A binder for the ribonuclease P protein component of Cellvibrionales faced a site where nonpolar side chains lay among charged ones, most of them basic. The chemical problem was to cover this mixed surface while compensating polar groups for the water they lost.

Target sequence: MPGLNTFSKTSRLLNPASYAAVFDGCSEKASNKIGTLLSVETTLPEARIGIIVAKRQIKRASQRNRVKRLVREDFRLRSFEQSADYVFLARHSCTGLSKKQFSYELDSLWRKLVASKRSLNTSQ

Starting minibinder, 65 residues: QNAEEFLEAILASFGFDPEDAPIIIAIYKRIKDEERIKEIIKDMSDLSDEEIEAVLKAFEEELNQ

The predicted pose of the binder on its target:
């Protein structure tokens, strides 16, 4: 299937209704110092993520864009056993972290949310 | 309608980006339980309980007149 480039095609929540559906139907939620990650299962062929970085949490636009970029980069590398929509809500603590520290905290969130949400891409 | 423009302006006055305002409006329209909406808004922002109450009161007045 040449059109199944999982890298960036439909990995984003596209409209407000999709975000609202995650908040409404969310059955799993995990939080740590960088933010909160929510999920709802879907019947869509791919997992999608929406990212909310409120100006009240992170005042500088460059820092908000950096957080969005880091979350999207991490998401694109993951494999998901179950189709789901996710929302990440960033907290102000994101701004004090290196890329490595942020990735560590984000991975911790994914682990908390579901035992195997981050696909380890088993050695198989 | 113009009600959504008004609500977007209110949310902007509380520090929400224009990109996020339609999301909050969609949440309010979809989720009928006010306490759940308050918790969601609190998770999305650092608004005080008083600020959240003001946002929701403005939404109710505009949408349910």

All structures and outcomes here were predicted by a model, and none was checked by experiment. Each step made replacements in the template, meaning the best design up to that point. Replaced residues always belong to the binder, and their contact partners to the target.

The first step, p.Asp46Gly, removed a loop side chain that lay against target Arg56 and formed a salt bridge with it. The replacement was predicted to improve binding, and the variant became the template. Gly46 only grazed Arg56 and Gln57, and binder Asp17 lost its packing against Lys55. These contacts did not explain the gain; glycine may have let the loop adopt a less strained shape.

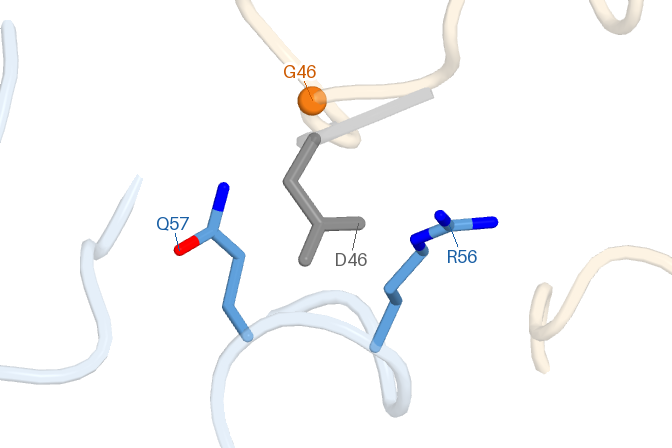
The p.Asp46Gly site with target Arg56 and Gln57, showing the old residue in gray, the new in orange and the target's in blue. Each close-up shows one of several predicted models, with close polar atoms joined by dashes; the text goes by what most predictions agree on, which may be fewer bonds.

Step 2 combined p.Asp20Trp and p.Ala26Tyr in helix 2, where Asp20 had skimmed target Ile52, Val53 and Ala54, and Ala26 had rested on Pro16. The variant was predicted to be much the weaker binder. It could not be placed reliably on the target, perhaps because one or both large rings lacked room.

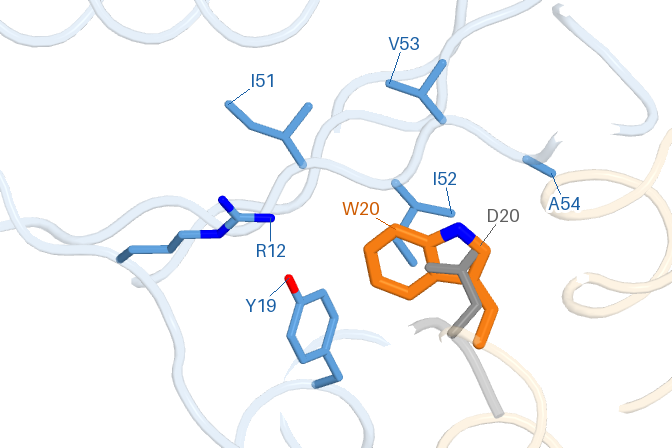
The p.Asp20Trp site with target Tyr19, Ile52, Val53 and Ala54.

Step 3 made p.Glu19Phe and p.Arg30Lys in helix 2. Glu19 had paired with target Lys68, while Arg30 had lain across Ala20, Ala21 and Asp24, forming a salt bridge with the aspartate. In the model, the pair disfavored binding. Phe19 met target Tyr19, and Lys30 kept the packing, but neither made a salt bridge. Either loss could have contributed.

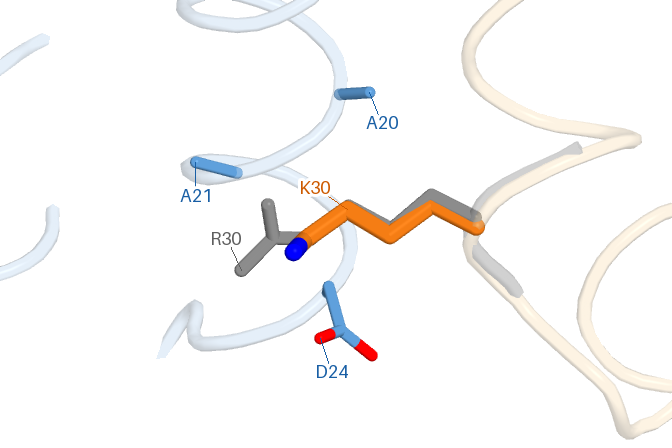
The p.Arg30Lys site with target Ala20, Ala21 and Asp24.

In step 4, p.Asp17Ile in a loop and p.Glu19Arg in helix 2 replaced acids that had paired with target Arg64 and Lys68, respectively. Together they seemed to leave predicted affinity about intact. Ile17 leaned on Lys55, and Arg19 hydrogen-bonded to target Tyr19 and the Ile51 backbone. Arg19 also sat near the like charges of Lys68 and Arg72, so gains and penalties may have cancelled.

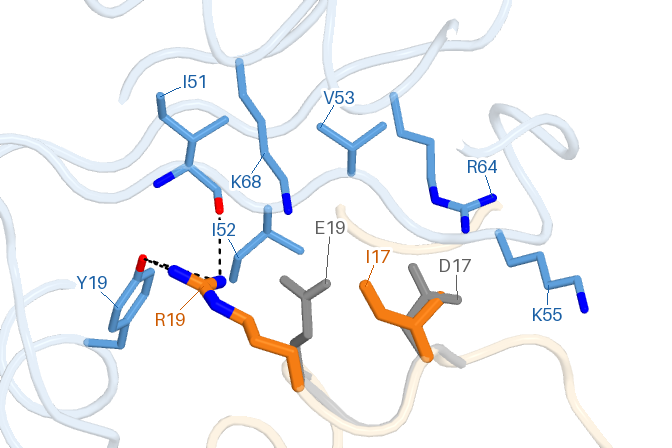
The p.Asp17Ile and p.Glu19Arg sites with target Tyr19, Ile51, Lys55, Arg64 and Lys68.

Step 5 introduced p.Pro22Met and p.Ile23Thr in helix 2. Both old residues had touched target Pro16, and Ile23 had also reached Tyr19 and Ile52. Following these replacements, computed binding was greatly reduced. Met22 stayed on Pro16, but Thr23 kept only Tyr19. The binder's Phe14 backbone gained a hydrogen bond to Arg56, while its Gly15 lost one to Lys55 and its Asp17 and Glu19 lost their salt bridges. The smaller, polar threonine plausibly covered this nonpolar patch less well.

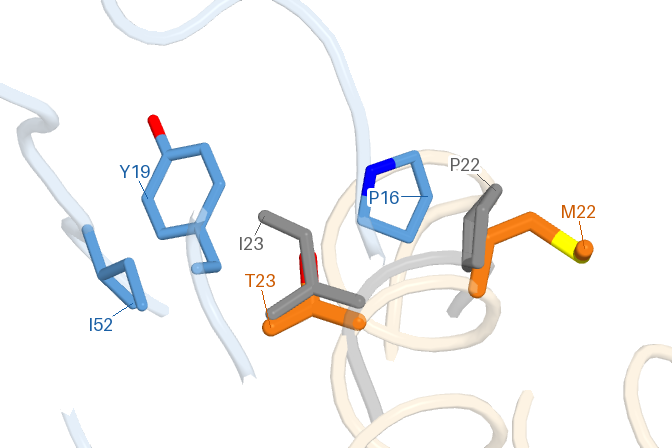
The p.Pro22Met and p.Ile23Thr sites with target Pro16, Tyr19 and Ile52.

Step 6, p.Ile23Ala, changed only that isoleucine, seated among target Pro16, Tyr19 and Ile52. According to the prediction, it made the binder far worse at holding the target. Ala23 reached only Tyr19, suggesting that this position needed enough nonpolar bulk to span the patch.

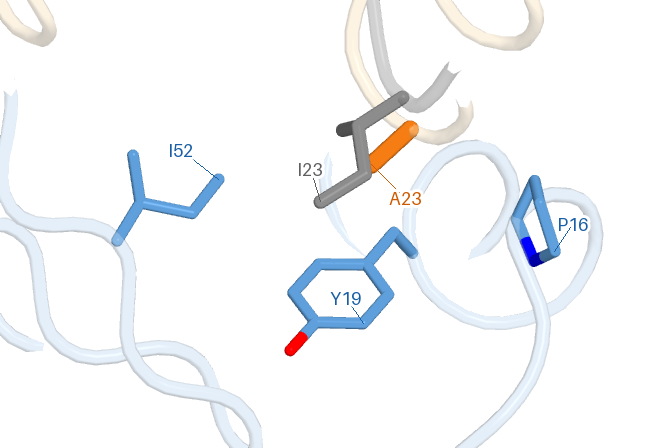
The p.Ile23Ala site with target Pro16, Tyr19 and Ile52.

Step 7 joined p.Glu19Phe with p.Pro22Glu, replacing the helix 2 partners of target Lys68 and Pro16. The pair was computed to improve binding and was carried forward. Phe19 lay against target Asn15, Pro16 and Tyr19, and Glu22 still touched Pro16, although binder Gly15 lost its backbone bond to Lys55 and Asp17 its bridge to Arg64. The ring made broader contact than in step 3, a possible source of the gain, but neither replacement was tested alone.

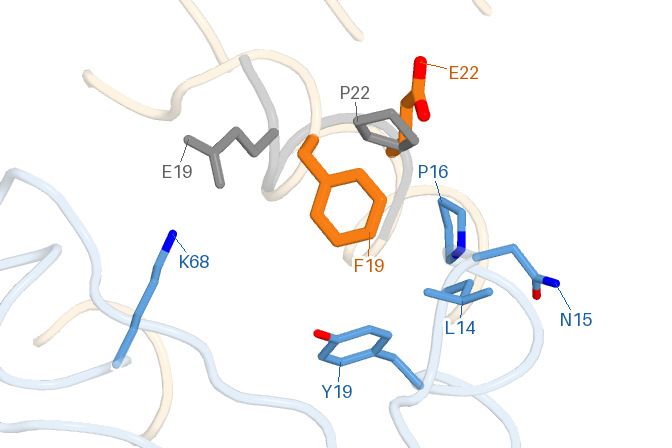
The p.Glu19Phe and p.Pro22Glu sites with target Asn15, Pro16, Tyr19 and Lys68.

In step 8, p.Phe19Ile replaced the ring on target Asn15, Pro16 and Tyr19, and p.Asp43Gln neutralized the helix 3 partner of Lys29. The variant was computed to be the weaker binder. Ile19 found no lasting contact, and Gln43 touched Leu89 instead of Lys29. Lost ring packing and lost charge pairing were both plausible causes.

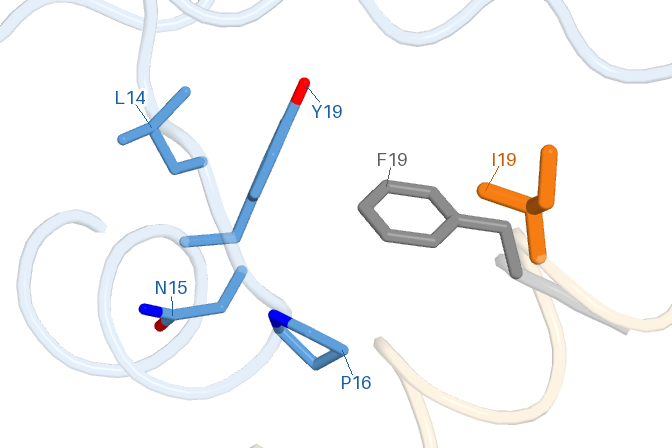
The p.Phe19Ile site with target Leu14, Asn15, Pro16 and Tyr19.

Step 9 made p.Ile27Val and p.Arg30Phe in helix 2. Ile27 had covered target Ala20 and Phe23, and Arg30 had crossed Ala20 and Ala21 to pair with Asp24. These replacements strongly disfavored modelled binding. Val27 kept only Ala20, and Phe30 had no stable partner. Binder Phe19 gained Leu14, but Arg36 lost its own bridge to Asp24. The variant likely suffered from leaving that acid unpaired and Phe23 less covered.

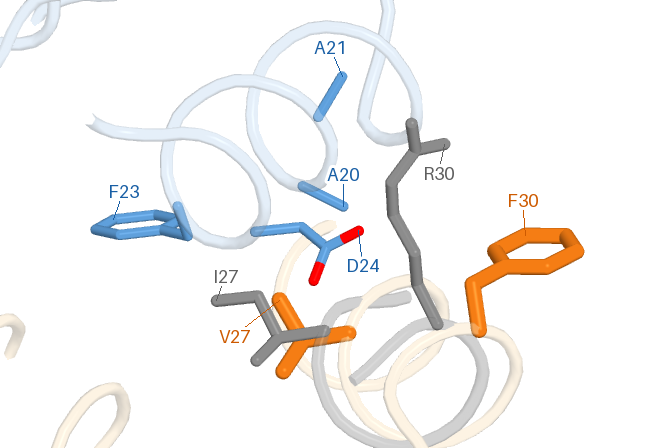
The p.Ile27Val and p.Arg30Phe sites with target Ala20, Ala21, Phe23 and Asp24.

Step 10 paired p.Phe19Asp, at the ring on target Asn15, Pro16 and Tyr19, with p.Gly46Phe, at the loop residue grazing Gln57. This seemed to diminish predicted affinity sharply. Asp19 held no steady contact, while Phe46 met Arg56, Gln57 and His92. Binder Phe16, Asp17 and Asp20 gained packing, but Met44 left Phe23, and Leu47 and Glu51 left Arg56. The new contacts apparently could not repay those lost.

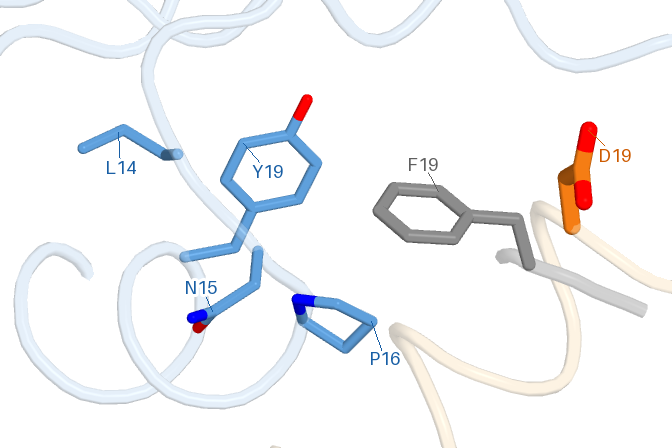
The p.Phe19Asp site with target Leu14, Asn15, Pro16 and Tyr19.

In step 11, p.Ile31Tyr in a loop and p.Ile40Val in helix 3 altered neighbors of target Phe23; Ile31 had also touched Asp24. Afterward, expected binding was greatly reduced. No dependable bound arrangement emerged, so crowding by tyrosine or a gap left by valine remained conjecture.

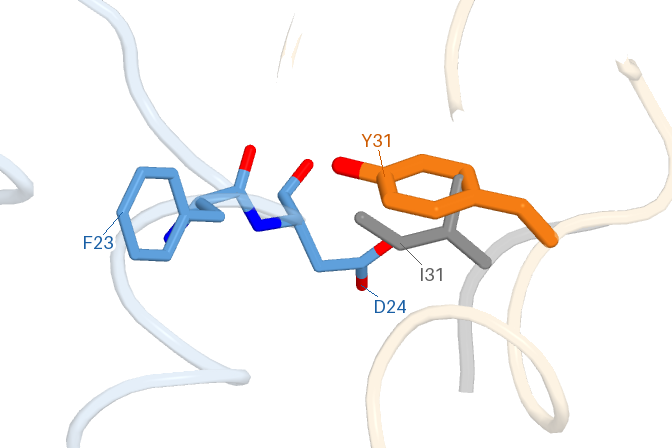
The p.Ile31Tyr site with target Phe23 and Asp24.

Step 12 combined p.Gly15Val, in a loop just brushing target Lys55, with p.Ile40Ala, on Phe23. The prediction was a binder worse at holding the target. Val15 formed backbone hydrogen bonds with Lys55 and Arg56, and Ala40 still touched Phe23, but binder Arg36 lost its bond to the Phe23 backbone. Thinner coverage of that residue may have outweighed the new bonds.

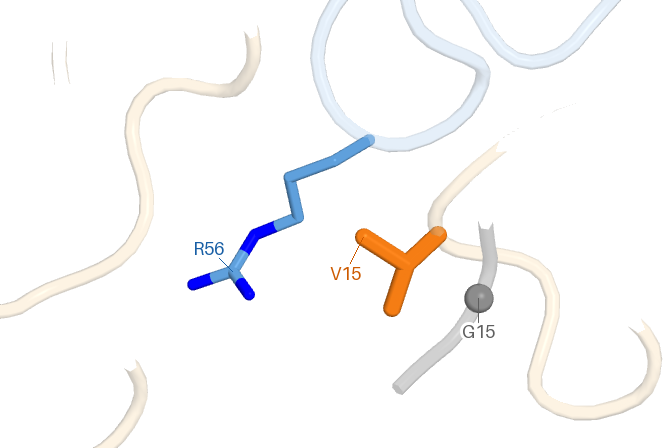
The p.Gly15Val site with target Arg56.

Step 13 made p.Phe19Met, at the ring on target Asn15, Pro16 and Tyr19, and p.Met44Glu, where helix 3 met Phe23 and Ile52. In the model, the pair probably impaired binding severely. The complex was too uncertain to assign contacts, though placing a carboxylate against nonpolar side chains is generally costly.

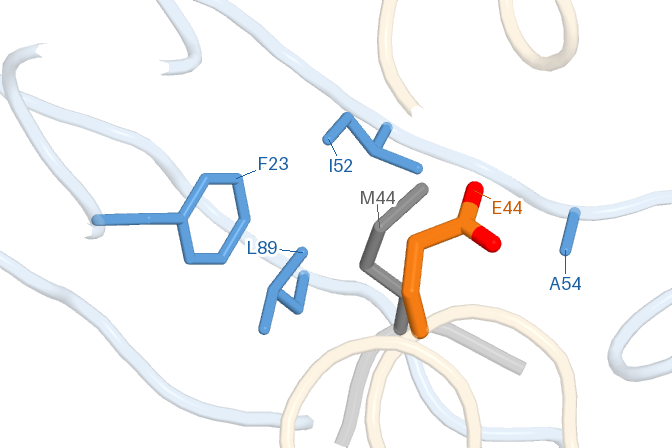
The p.Met44Glu site with target Phe23, Ile52, Ala54 and Leu89.

Step 14, p.Arg36Phe, replaced a helix 3 arginine that had hydrogen-bonded to the backbone of target Phe23 and Asp24 and paired with the Asp24 charge. This variant was predicted to bind more weakly than the template. Phe36 packed against Phe23, which binder Met44 no longer reached. The ring presumably could not substitute for a charged hydrogen-bond donor.

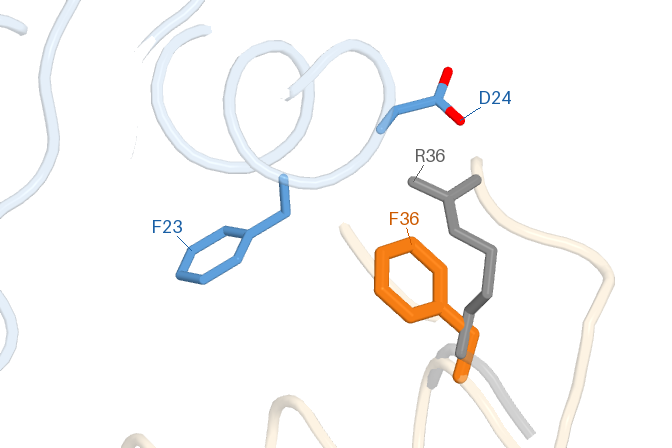
The p.Arg36Phe site with target Phe23 and Asp24.

Step 15 introduced p.Phe19Leu and p.Ile31Val. Phe19 had covered target Asn15, Pro16 and Tyr19, and Ile31 had covered Phe23 and Asp24. The replacements heavily disfavored computed binding. Leu19 scarcely reached Pro16, and Val31 retained only Asp24, suggesting that nonpolar character was insufficient without size and shape.

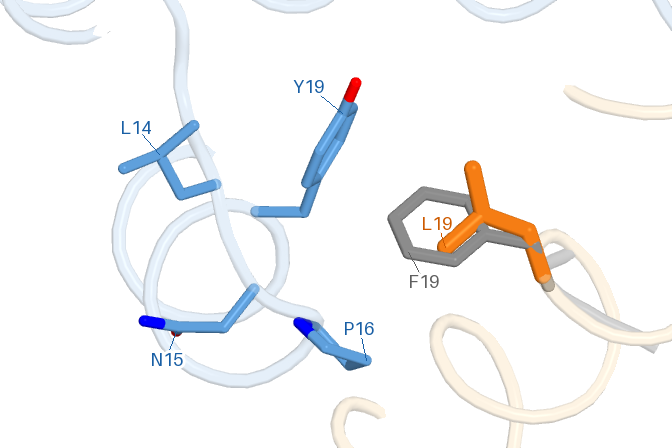
The p.Phe19Leu site with target Leu14, Asn15, Pro16 and Tyr19.

In step 16, p.Phe19Tyr added a hydroxyl to the ring on target Asn15, Pro16 and Tyr19, and p.Gly46Ala added a methyl near Gln57. Modelled affinity seemed to fall steeply. The new tyrosine touched only target Tyr19, and Ala46 lightly brushed Arg56 and Gln57. The hydroxyl may have displaced the ring, or alanine may have strained the loop.

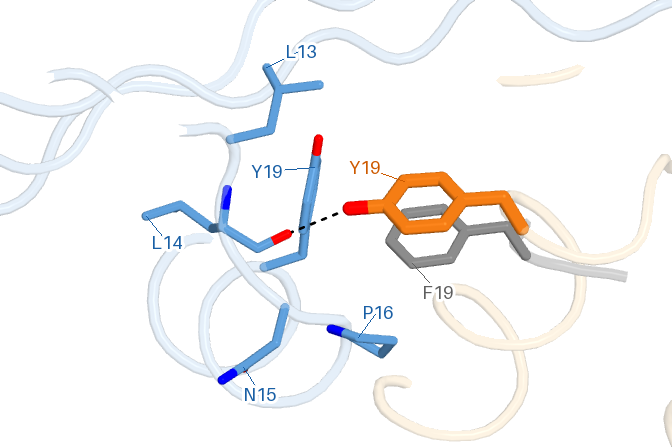
The p.Phe19Tyr site with target Leu14, Asn15, Pro16 and Tyr19.

Step 17, p.Ile27Trp, enlarged the helix 2 residue resting on target Ala20 and Phe23. Following the replacement, predicted binding was much reduced. Trp27 kept those partners and added Asp24, and binder Ile23, Arg36 and Ile40 gained contacts. However, binder Ala26 lost Pro16, Arg30 lost Ala20 and Ile31 lost Phe23, as though the indole had wedged its neighbors away.

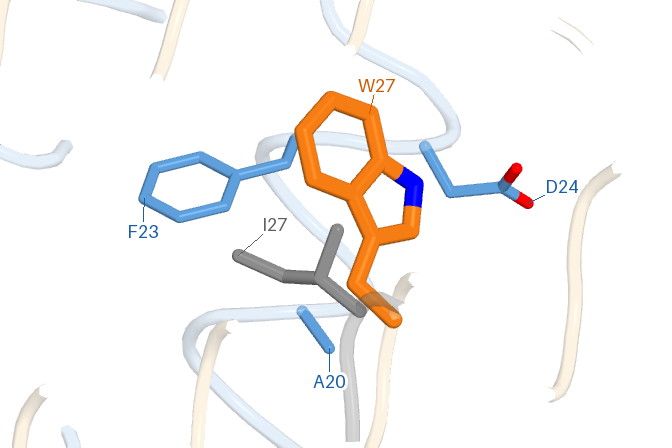
The p.Ile27Trp site with target Ala20, Phe23 and Asp24.

Step 18 combined p.Asp20Gln and p.Arg36Lys. Asp20 had skimmed target Ile52, Val53 and Ala54, while Arg36 had engaged the Phe23 and Asp24 backbone and the Asp24 charge. According to the prediction, the variant held the target better, and it became the template. Gln20 packed against Ile52 and hydrogen-bonded to the Val53 backbone; Lys36 kept only the Asp24 backbone bond. Binder Phe19 gained Leu14, and Met44 traded Phe23 for Leu89. The longer, neutral amide may have suited the target's backbone better, although its effect was not isolated.

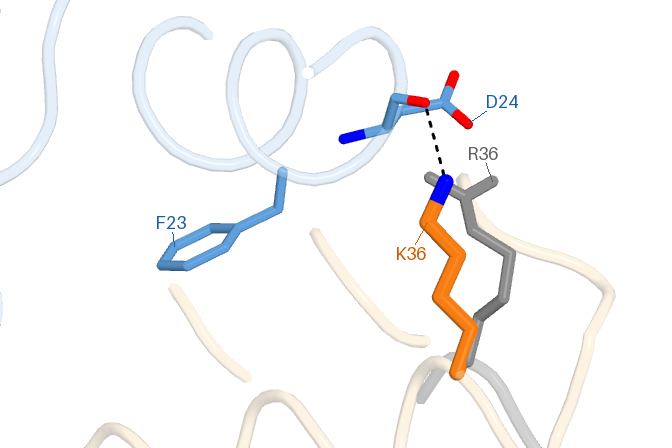
The p.Arg36Lys site with target Phe23 and Asp24.

Step 19 made p.Ala12His, at a helix 1 position without stable target contact, and p.Asp43Glu, at the partner of target Lys29. The pair probably made no appreciable difference to computed binding. His12 remained unengaged, and Glu43 kept the salt bridge while adding a hydrogen bond to Thr36. Either acid apparently served, and the template was retained.

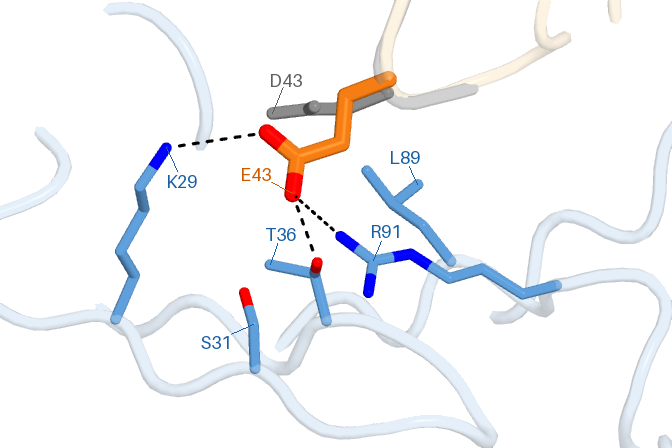
The p.Asp43Glu site with target Lys29, Ser31, Thr36, Leu89 and Arg91.

The best design came from step 18 and carried p.Glu19Phe, p.Asp20Gln, p.Pro22Glu, p.Arg36Lys and p.Asp46Gly. It was predicted to bind far better than the start, with a confidently modelled interface.

Final sequence: QNAEEFLEAILASFGFDPFQAEIIIAIYKRIKDEEKIKEIIKDMSGLSDEEIEAVLKAFEEELNQ

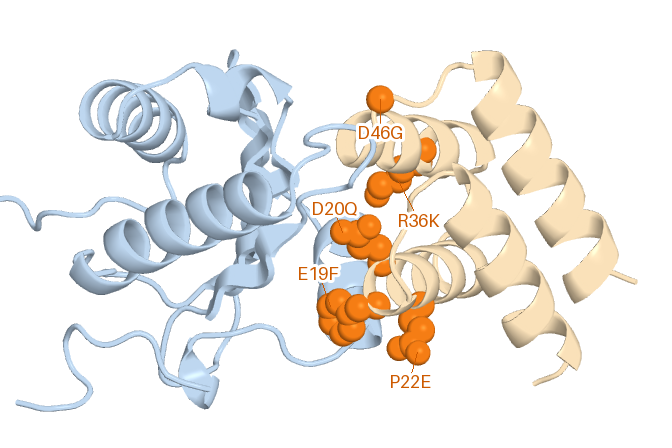
The final complex, with the target pale blue, the binder pale orange and side chains differing from the start as orange spheres.

Overall, the predictions favored a closely fitted nonpolar face: binder Ile23 on target Pro16, Tyr19 and Ile52; binder Ile27, Ile31 and Ile40 around target Phe23; and binder Met44 on target Ile52 and Leu89. Single replacements argued most clearly against shrinking position 23 or placing tryptophan at 27. The best designs had phenylalanine at 19, alongside Glu22, covering target Leu14, Asn15, Pro16 and Tyr19. Every variant that replaced this ring fared worse, though each carried a second change.

Around that face, the predictions favored binder Arg30 paired with target Asp24, a basic hydrogen-bond donor at 36, an acid at 43 facing target Lys29, glutamine at 20 reaching the target backbone, and glycine at 46, with binder Leu47 and Glu51 holding target Arg56. They argued against phenylalanine at 36 and, on the less certain evidence of paired replacements, against large rings at 20, 26, 30 or 31, smaller residues around target Phe23, and an acid at 44.